Client: The target is an acyl carrier protein from Streptomycetaceae, with this sequence: MTALYEPIKTKLAQHFNIPEDTITPDTTFDELGLDSLGKVELLCVLQDELGLRIPATDALSAGDTTFGQAVATVEAAQADGSAGEAAQHGTTAPVAGA

The starting binder is this nanobody: QVQLQESGGGLVQPGGSLRLSCAASGTLSKYYPLGWYRQAPGKERELVASISSDGITDYAESVEGRFTISRDNVKNTLYLQMNSLKPEDTAMYYCRDFGSYSWGQGTQVTVSS

This is the structural model for those sequences.
């Protein structure tokens, strides 16, 4: 259940310029300085850069969501094919007319 | 296979208003967020507004109080109402459906100073 922990932690740290050592399973997104929009942007990063399915509900919407909870929810979405499917593409980003 | 088409962009004076529309060829996702992004020349694309599956809206600080995201499930359309427009709002605006991985081709908003 932790196979995605490090890849997601790395992307979170890189994309939002957060020191990686401040990110623990008990750290909340509020403590990391991620606002509500930042949490939605993280979902886009997970889809586009890691090819992950995201949860069908707003699993990250609560302000007290911890990083560990977020990772667990994303991991569960990979096992549950009914949560929605991420597109499988050979490109890094969608383009107009593609 | 949802395809998205933005419209409603244009040239507007500072302080003006525009309403962007994002029409979907299929059903906009009911279980995932929808969002509006913008990209100015030479800058990274940024998420400016999102609406959750439960209808909760969020905005970037730079647009909060001026922009309003909404959806109309009957018309299957996502909207962005843009008020009090500023030159720094000039960008190509894109809608995104997180459930289908879909982007539109964009609509240009230009706010002349």
């Amino acid at each position: 259940m932790t196979a995605l922990y490090e890849p997601i932690k790395t992307k979170l740290a890189q994309h939002f310029n957060i020191p990686e050592d401040t990110i623990t399973p008990d750290t909340t997104f509020d403590e990391l300085g991620l606002d509500s929009l930042g949490k939605v942007e993280l979902l886009c990063v997970l889809q586009d850069e890691l090819g992950l399915r995201i949860p069908a509900t707003d699993a990250l919407s609560a302000g007290d969501t911890t990083f560990g909870q977020a990772v667990a929810t994303v991991e569960a979405a990979q096992a549950d094919g009914s949560a929605g499917e991420a597109a499988q593409h050979g490109t890094t980003a969608p383009v107009a007319g593609a | 296979q949802v395809q998205l088409q933005e419209s409603g962009g244009g040239l507007v004076q500072p302080g003006g208003s525009l309403r962007l529309s994002c029409a979907a060829s299929g059903t906009l996702s009911k279980y995932y967020p929808l969002g509006w992004y913008r990209q100015a020349p030479g800058k990274e694309r940024e998420l400016v507004a999102s609406i959750s599956s439960d209808g909760i809206t969020d905005y970037a600080e730079s647009v909060e109080g001026r922009f309003t995201i909404s959806r109309d499930n009957v018309k299957n359309t996502l909207y962005l109402q843009m008020n009090s427009l500023k030159p720094e709002d000039t960008a190509m605006y894109y809608c995104r459906d997180f459930g289908s991985y879909s982007w539109g081709q964009g609509t240009q908003v230009t706010v002349s100073s």

Where is the site?

Consultant: It centers on a helical surface running from target Ser36 to Asp48, together with Ile54 to Thr57 and nearby loop residues. Numbering is sequential along each chain, with no antibody scheme. All structures here are modelled, and their effects on binding are computed rather than measured.

Client: True or false: a candidate with Tyr31Val and Pro33His in CDR1 and Asp58Asn in CDR2 outperforms the start, our baseline.

Consultant: False, it is predicted to underperform badly. Binder Tyr31 and Pro33 originally graze target Ala56 to Asp58, while the binder's own Asp58 rests against target Ser36 and Leu37. The candidate has no reliable pose, and no single substitution can be blamed.

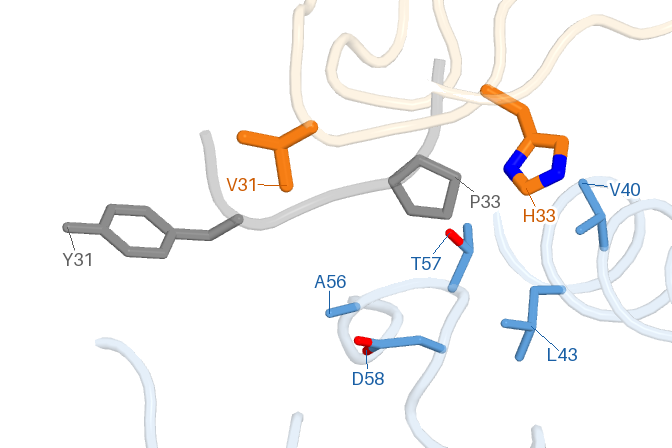
Pro33His and Tyr31Val near target Val40, Ala56 and Asp58, with old side chains gray, new ones orange and target residues blue. Dashes in these pictures mark polar contacts in a single prediction; the text counts only contacts that most of the models share.

Client: Which binds more tightly, the baseline or Asp58Leu with Arg96Asn?

Consultant: The baseline, by a wide predicted margin. Arg96 in CDR3 lies against target Cys44, hydrogen-bonds to Gln47 and forms a salt bridge with Asp48. Short, neutral asparagine probably cannot replace that, though the leucine may also contribute to the uncertain pose.

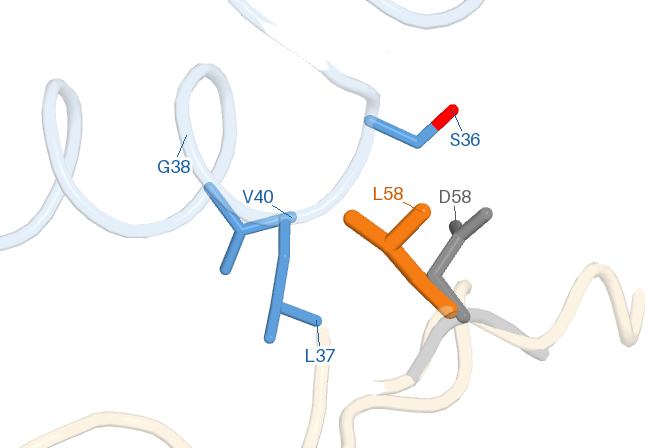
Asp58Leu, overlaid on the earlier pose, near target Ser36 and Leu37.

Client: What happens to binding with Gly99Lys in CDR3?

Consultant: Predicted binding decreases. Binder Gly99 has no consistent partner in this baseline, and the lysine candidate cannot be placed reliably, so the contacts offer no explanation.

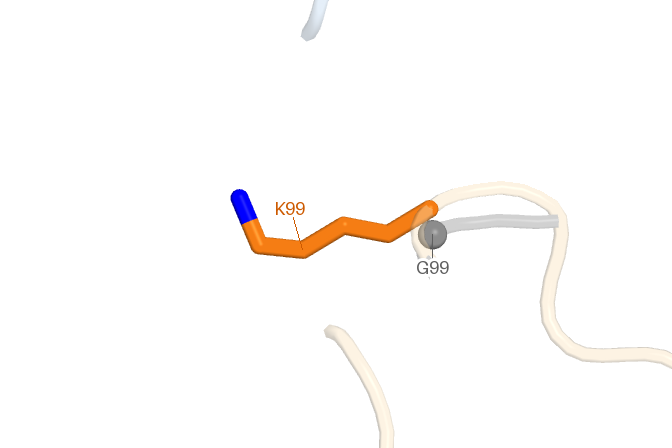
Gly99Lys, with no target residue close enough to draw.

Client: Would Tyr32Met with Arg96Tyr outperform the baseline?

Consultant: No, it is expected to fall far short. Binder Tyr32 normally lies against target Ile54, Pro55 and Ala56. Giving up both that ring and the charge facing target Asp48 plausibly explains why no convincing pose emerges.

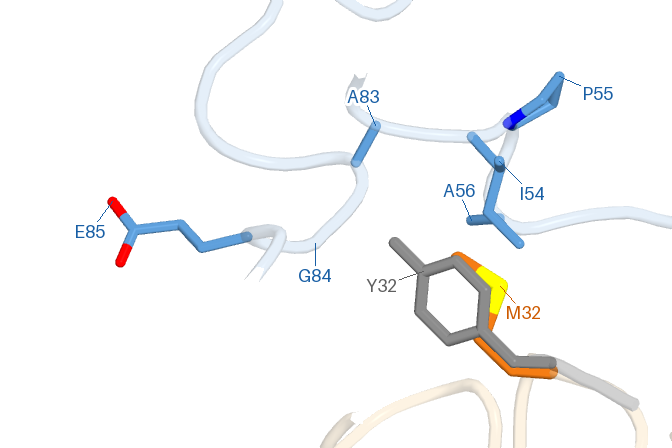
Tyr32Met, overlaid on the earlier pose, near target Ile54, Pro55 and Ala56.

Client: Compare Tyr31Glu, Ser50Tyr and Arg96Gln together with the baseline. Which binds better?

Consultant: The predictions strongly favor the baseline. Small Ser50 in CDR2 touches target Val40, where tyrosine might crowd, and glutamine cannot keep binder Arg96's salt bridge. Without a dependable pose, both remain inferences.

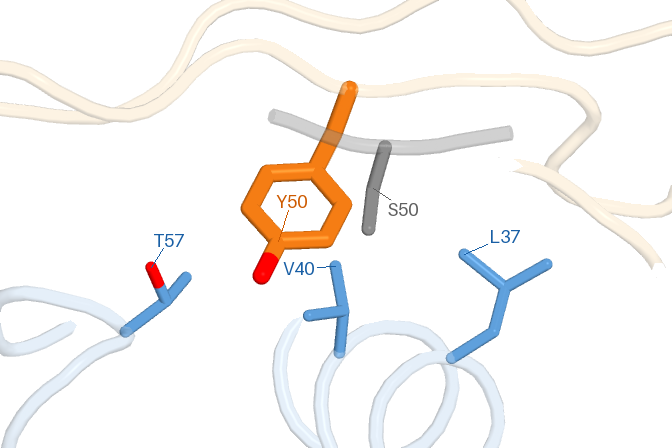
Ser50Tyr near target Leu37, Val40 and Thr57.

Client: Suppose Tyr32Asp is introduced alone. What happens?

Consultant: Computed binding drops sharply, and the pose becomes uncertain. Target Ile54, Pro55 and Ala56 form a nonpolar patch, which likely suits a broad ring much better than a short, charged side chain that prefers water.

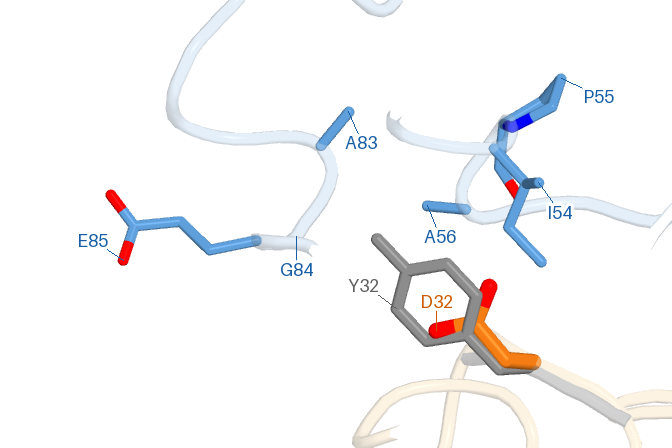
Tyr32Asp, overlaid on the earlier pose, near target Ile54, Pro55 and Ala56.

Client: True or false: Pro33Met with Ser53Asp in CDR2 beats the baseline.

Consultant: False, it is predicted to be far weaker. Both original residues brush target Asp58, and the candidate finds no clear placement. A new aspartate could repel that acid, or losing proline could loosen CDR1.

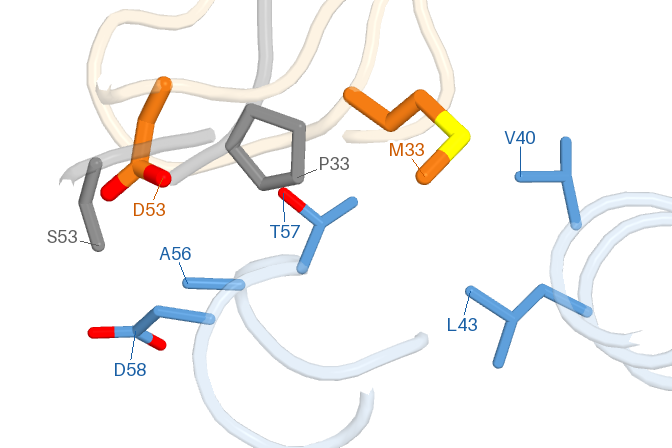
Pro33Met and Ser53Asp near target Val40, Thr57 and Asp58.

Client: Which binds more tightly, Tyr31Thr or the baseline?

Consultant: Neither, they look equivalent in the predictions. Threonine skims target Ala56 and Thr57 as tyrosine does, adding only a faint touch on Glu85. The ring seems dispensable, but the baseline stays.

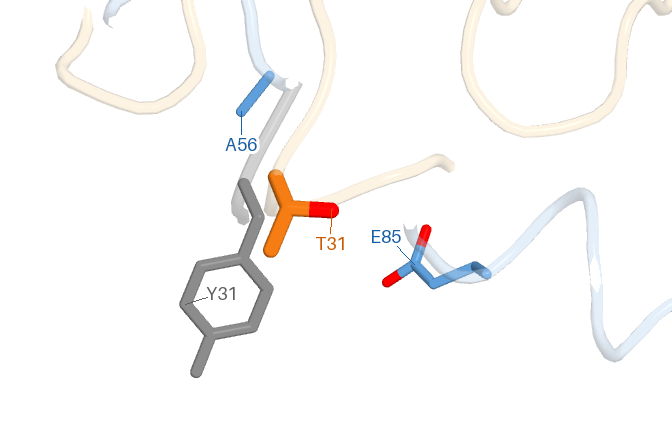
Tyr31Thr near target Ala56 and Glu85.

Client: What if Tyr31Thr comes with Ser52Ile in CDR2?

Consultant: Predicted binding stays put. Threonine remains peripheral, while isoleucine presses against target Asp58, which serine hardly reaches. A hydrocarbon against a charged residue may simply earn little.

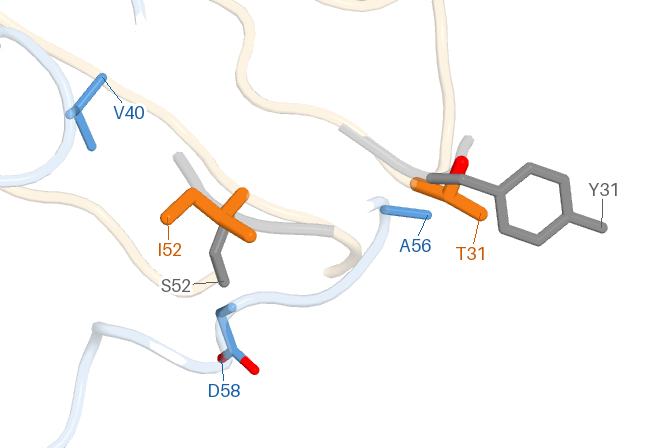
Tyr31Thr and Ser52Ile near target Val40, Ala56 and Asp58.

Client: Would Tyr31Ile, Tyr32Phe and Tyr101Asn together outperform the baseline?

Consultant: No, modelled binding is much weaker. In the baseline, Tyr101 of CDR3 leans on target Gln47, and the two CDR1 tyrosines sit by target Ala56. The candidate lacks a trustworthy pose, leaving the cause unresolved.

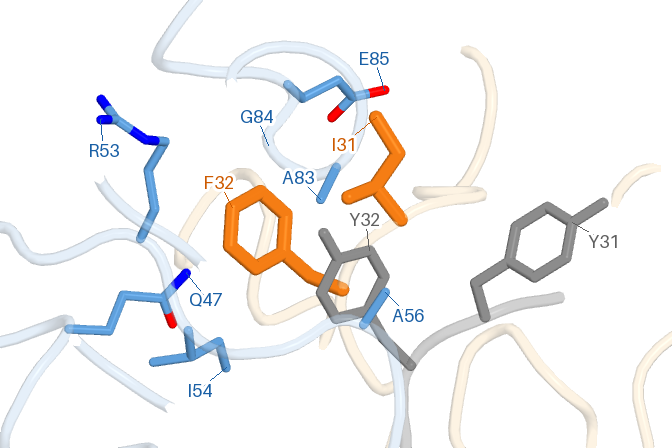
Tyr32Phe and Tyr31Ile near target Ile54, Ala56 and Ala83.

Client: Compare Ser52Leu plus Tyr101Ala with the baseline. Which is tighter?

Consultant: The candidate is predicted to be, and it becomes the baseline. Leucine keeps serine's light touch on target Asp58 and adds one on Val40, while alanine still meets target Gln47 without a ring. These small differences don't clearly explain the gain, and neither substitution is isolated.

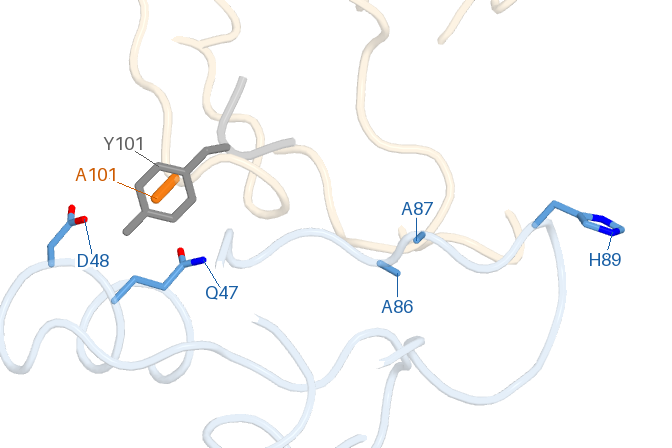
Tyr101Ala near target Gln47, Asp48 and Ala87.

Client: What does Tyr31Thr do on this new baseline?

Consultant: Expected binding is about the same, so it is not kept. Either side chain only grazes target Ala56 and Thr57, as suits a position on the rim.

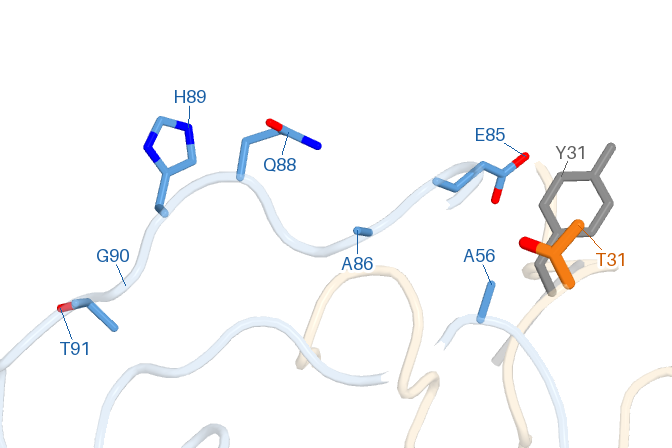
Tyr31Thr near target Ala56, Glu85 and Gln88.

Client: True or false: Tyr31Leu outperforms the baseline.

Consultant: False, the two are predicted to tie. Leucine makes the same glancing contacts with target Ala56 and Thr57, so its nonpolar surface probably stays largely unburied.

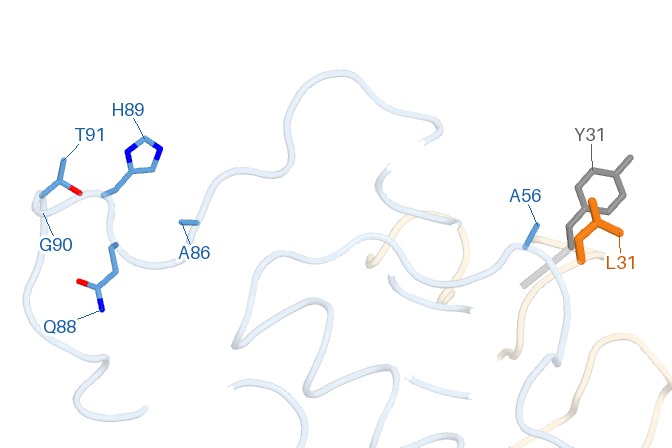
Tyr31Leu near target Ala56, Ala86 and Gln88.

Client: Which binds better, the baseline or a candidate with Tyr31Thr, Tyr32Phe and Leu34Gln, all in CDR1?

Consultant: The candidate does in the predictions, and all three substitutions carry forward. Phe32, lacking tyrosine's hydroxyl, keeps target Ile54, Pro55 and Ala56 and adds Ala83 and Gly84. Binder Thr31 settles onto target Ala56, while neither leucine nor glutamine at 34 makes steady contact.

Elsewhere, binder Tyr94 meets target Pro94, and binder Gly99 forms a backbone-to-backbone hydrogen bond with target Glu85, although binder Phe98 loses target Ile54. Engaging the target's C-terminal loop may explain the gain, but the credit belongs to the set.

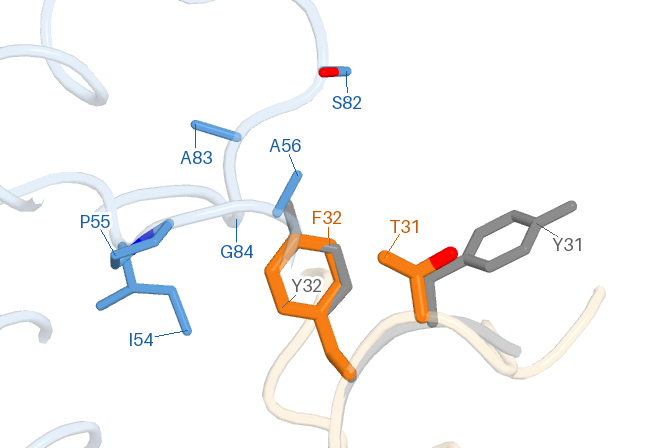
Tyr32Phe and Tyr31Thr, with the old binder overlaid on the new pose, near target Ile54, Ala56, Ala83 and Gly84.

Client: What happens with Phe32Leu plus Asp58Thr and Tyr59Phe in CDR2?

Consultant: Predicted binding decreases, and the pose shifts. Leucine keeps target Ile54 and Ala56 but loses Pro55, Ala83 and Gly84. The new contacts of binder Thr31, Tyr94 and Gly99 also disappear. Binder Thr58 sits more firmly on target Ser36 and Leu37 than aspartate does, and position 59 still just brushes Leu37. That apparently cannot offset the losses.

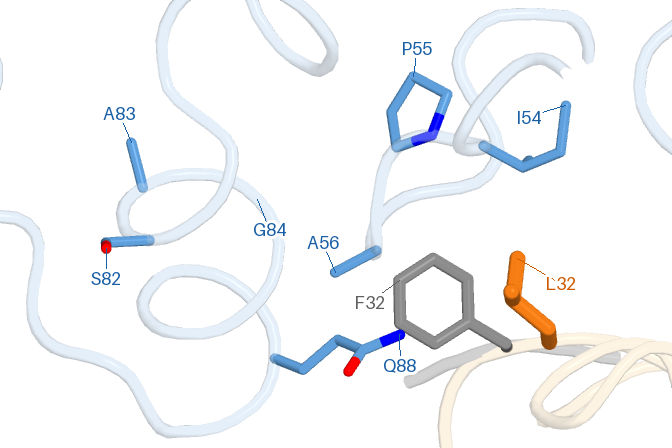
Phe32Leu near target Ile54, Pro55, Ala56 and Ala83.

Client: True or false: Gly99Lys outperforms the present baseline.

Consultant: True, it is predicted to bind better and becomes the baseline. Lysine keeps the backbone bond to target Glu85, adds a salt bridge to it, and hydrogen-bonds to the backbone of target Ala83. Binder Pro33 gains target Val40 and binder Phe98 regains Ile54, while binder Thr31 eases off Ala56. The same substitution is unfavorable in the starting design, so its value probably depends on the target loop already lying within reach.

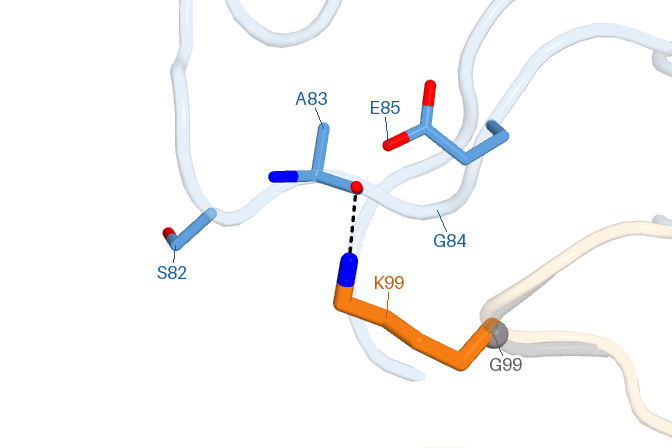
Gly99Lys near target Ser82, Ala83, Gly84 and Glu85.

Client: Compare Phe98Val in CDR3 with the baseline. Which binds more tightly?

Consultant: The baseline, by a large computed margin. Phenylalanine covers target Val40, Leu43, Cys44 and Ile54. Valine keeps only the backbone hydrogen bond to target Gln47, and seems too short to span that hydrophobic patch. Binder Tyr94, Ala101 and Trp103 also lose contacts with target Ala96, Gln47 and Cys44, respectively.

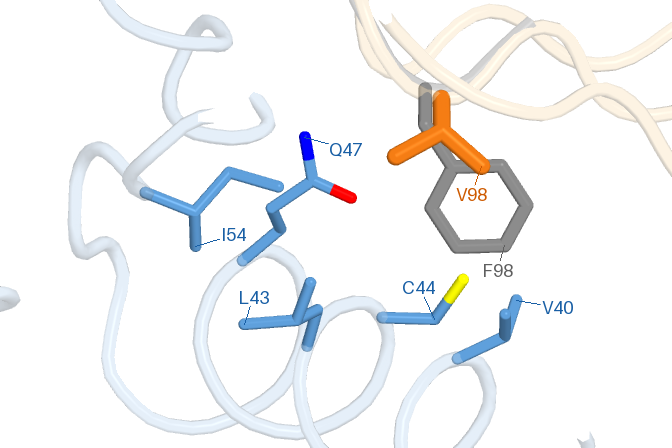
Phe98Val near target Val40, Leu43, Cys44, Gln47 and Ile54.

Client: Which design comes out best overall?

Consultant: The one carrying Tyr31Thr, Tyr32Phe, Leu34Gln, Ser52Leu, Gly99Lys and Tyr101Ala. It is predicted to bind far better than the start, with a confidently modelled interface. Its sequence is: QVQLQESGGGLVQPGGSLRLSCAASGTLSKTFPQGWYRQAPGKERELVASILSDGITDYAESVEGRFTISRDNVKNTLYLQMNSLKPEDTAMYYCRDFKSASWGQGTQVTVSS

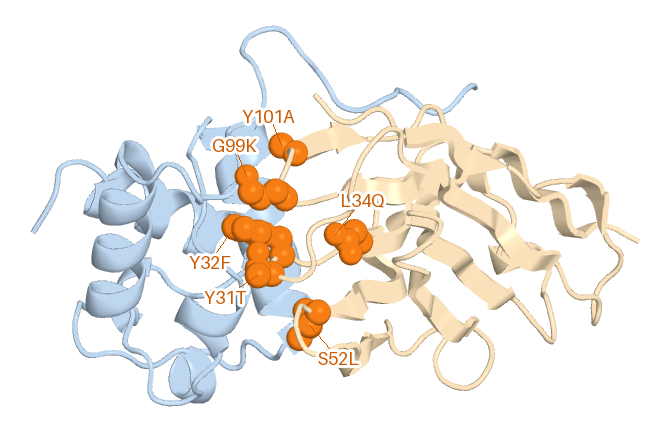
The final complex, with the target pale blue, the binder pale orange and side chains that differ from the start as orange spheres.

Client: So what does this target want from a binder?

Consultant: The predictions favor aromatic rings on its nonpolar patches: binder Phe98 over target Val40, Leu43, Cys44 and Ile54, and binder Phe32 along target Ile54 to Ala56. They also favor long, positive side chains facing its acids, with binder Arg96 at target Asp48 and, once the loop is engaged, binder Lys99 at target Glu85.

The nanobody's framework supports these through Tyr37, Leu47, Tyr94 and Trp103, though no candidate tests them. Binder position 31 tolerates tyrosine, threonine or leucine, and alanine serves at 101 alongside Leu52.

The predictions argue against shrinking binder Phe98 or placing aspartate at 32. Every candidate replacing binder Arg96, Pro33 or Asp58 also fares worse, although always with other substitutions present, so keeping those is the cautious choice.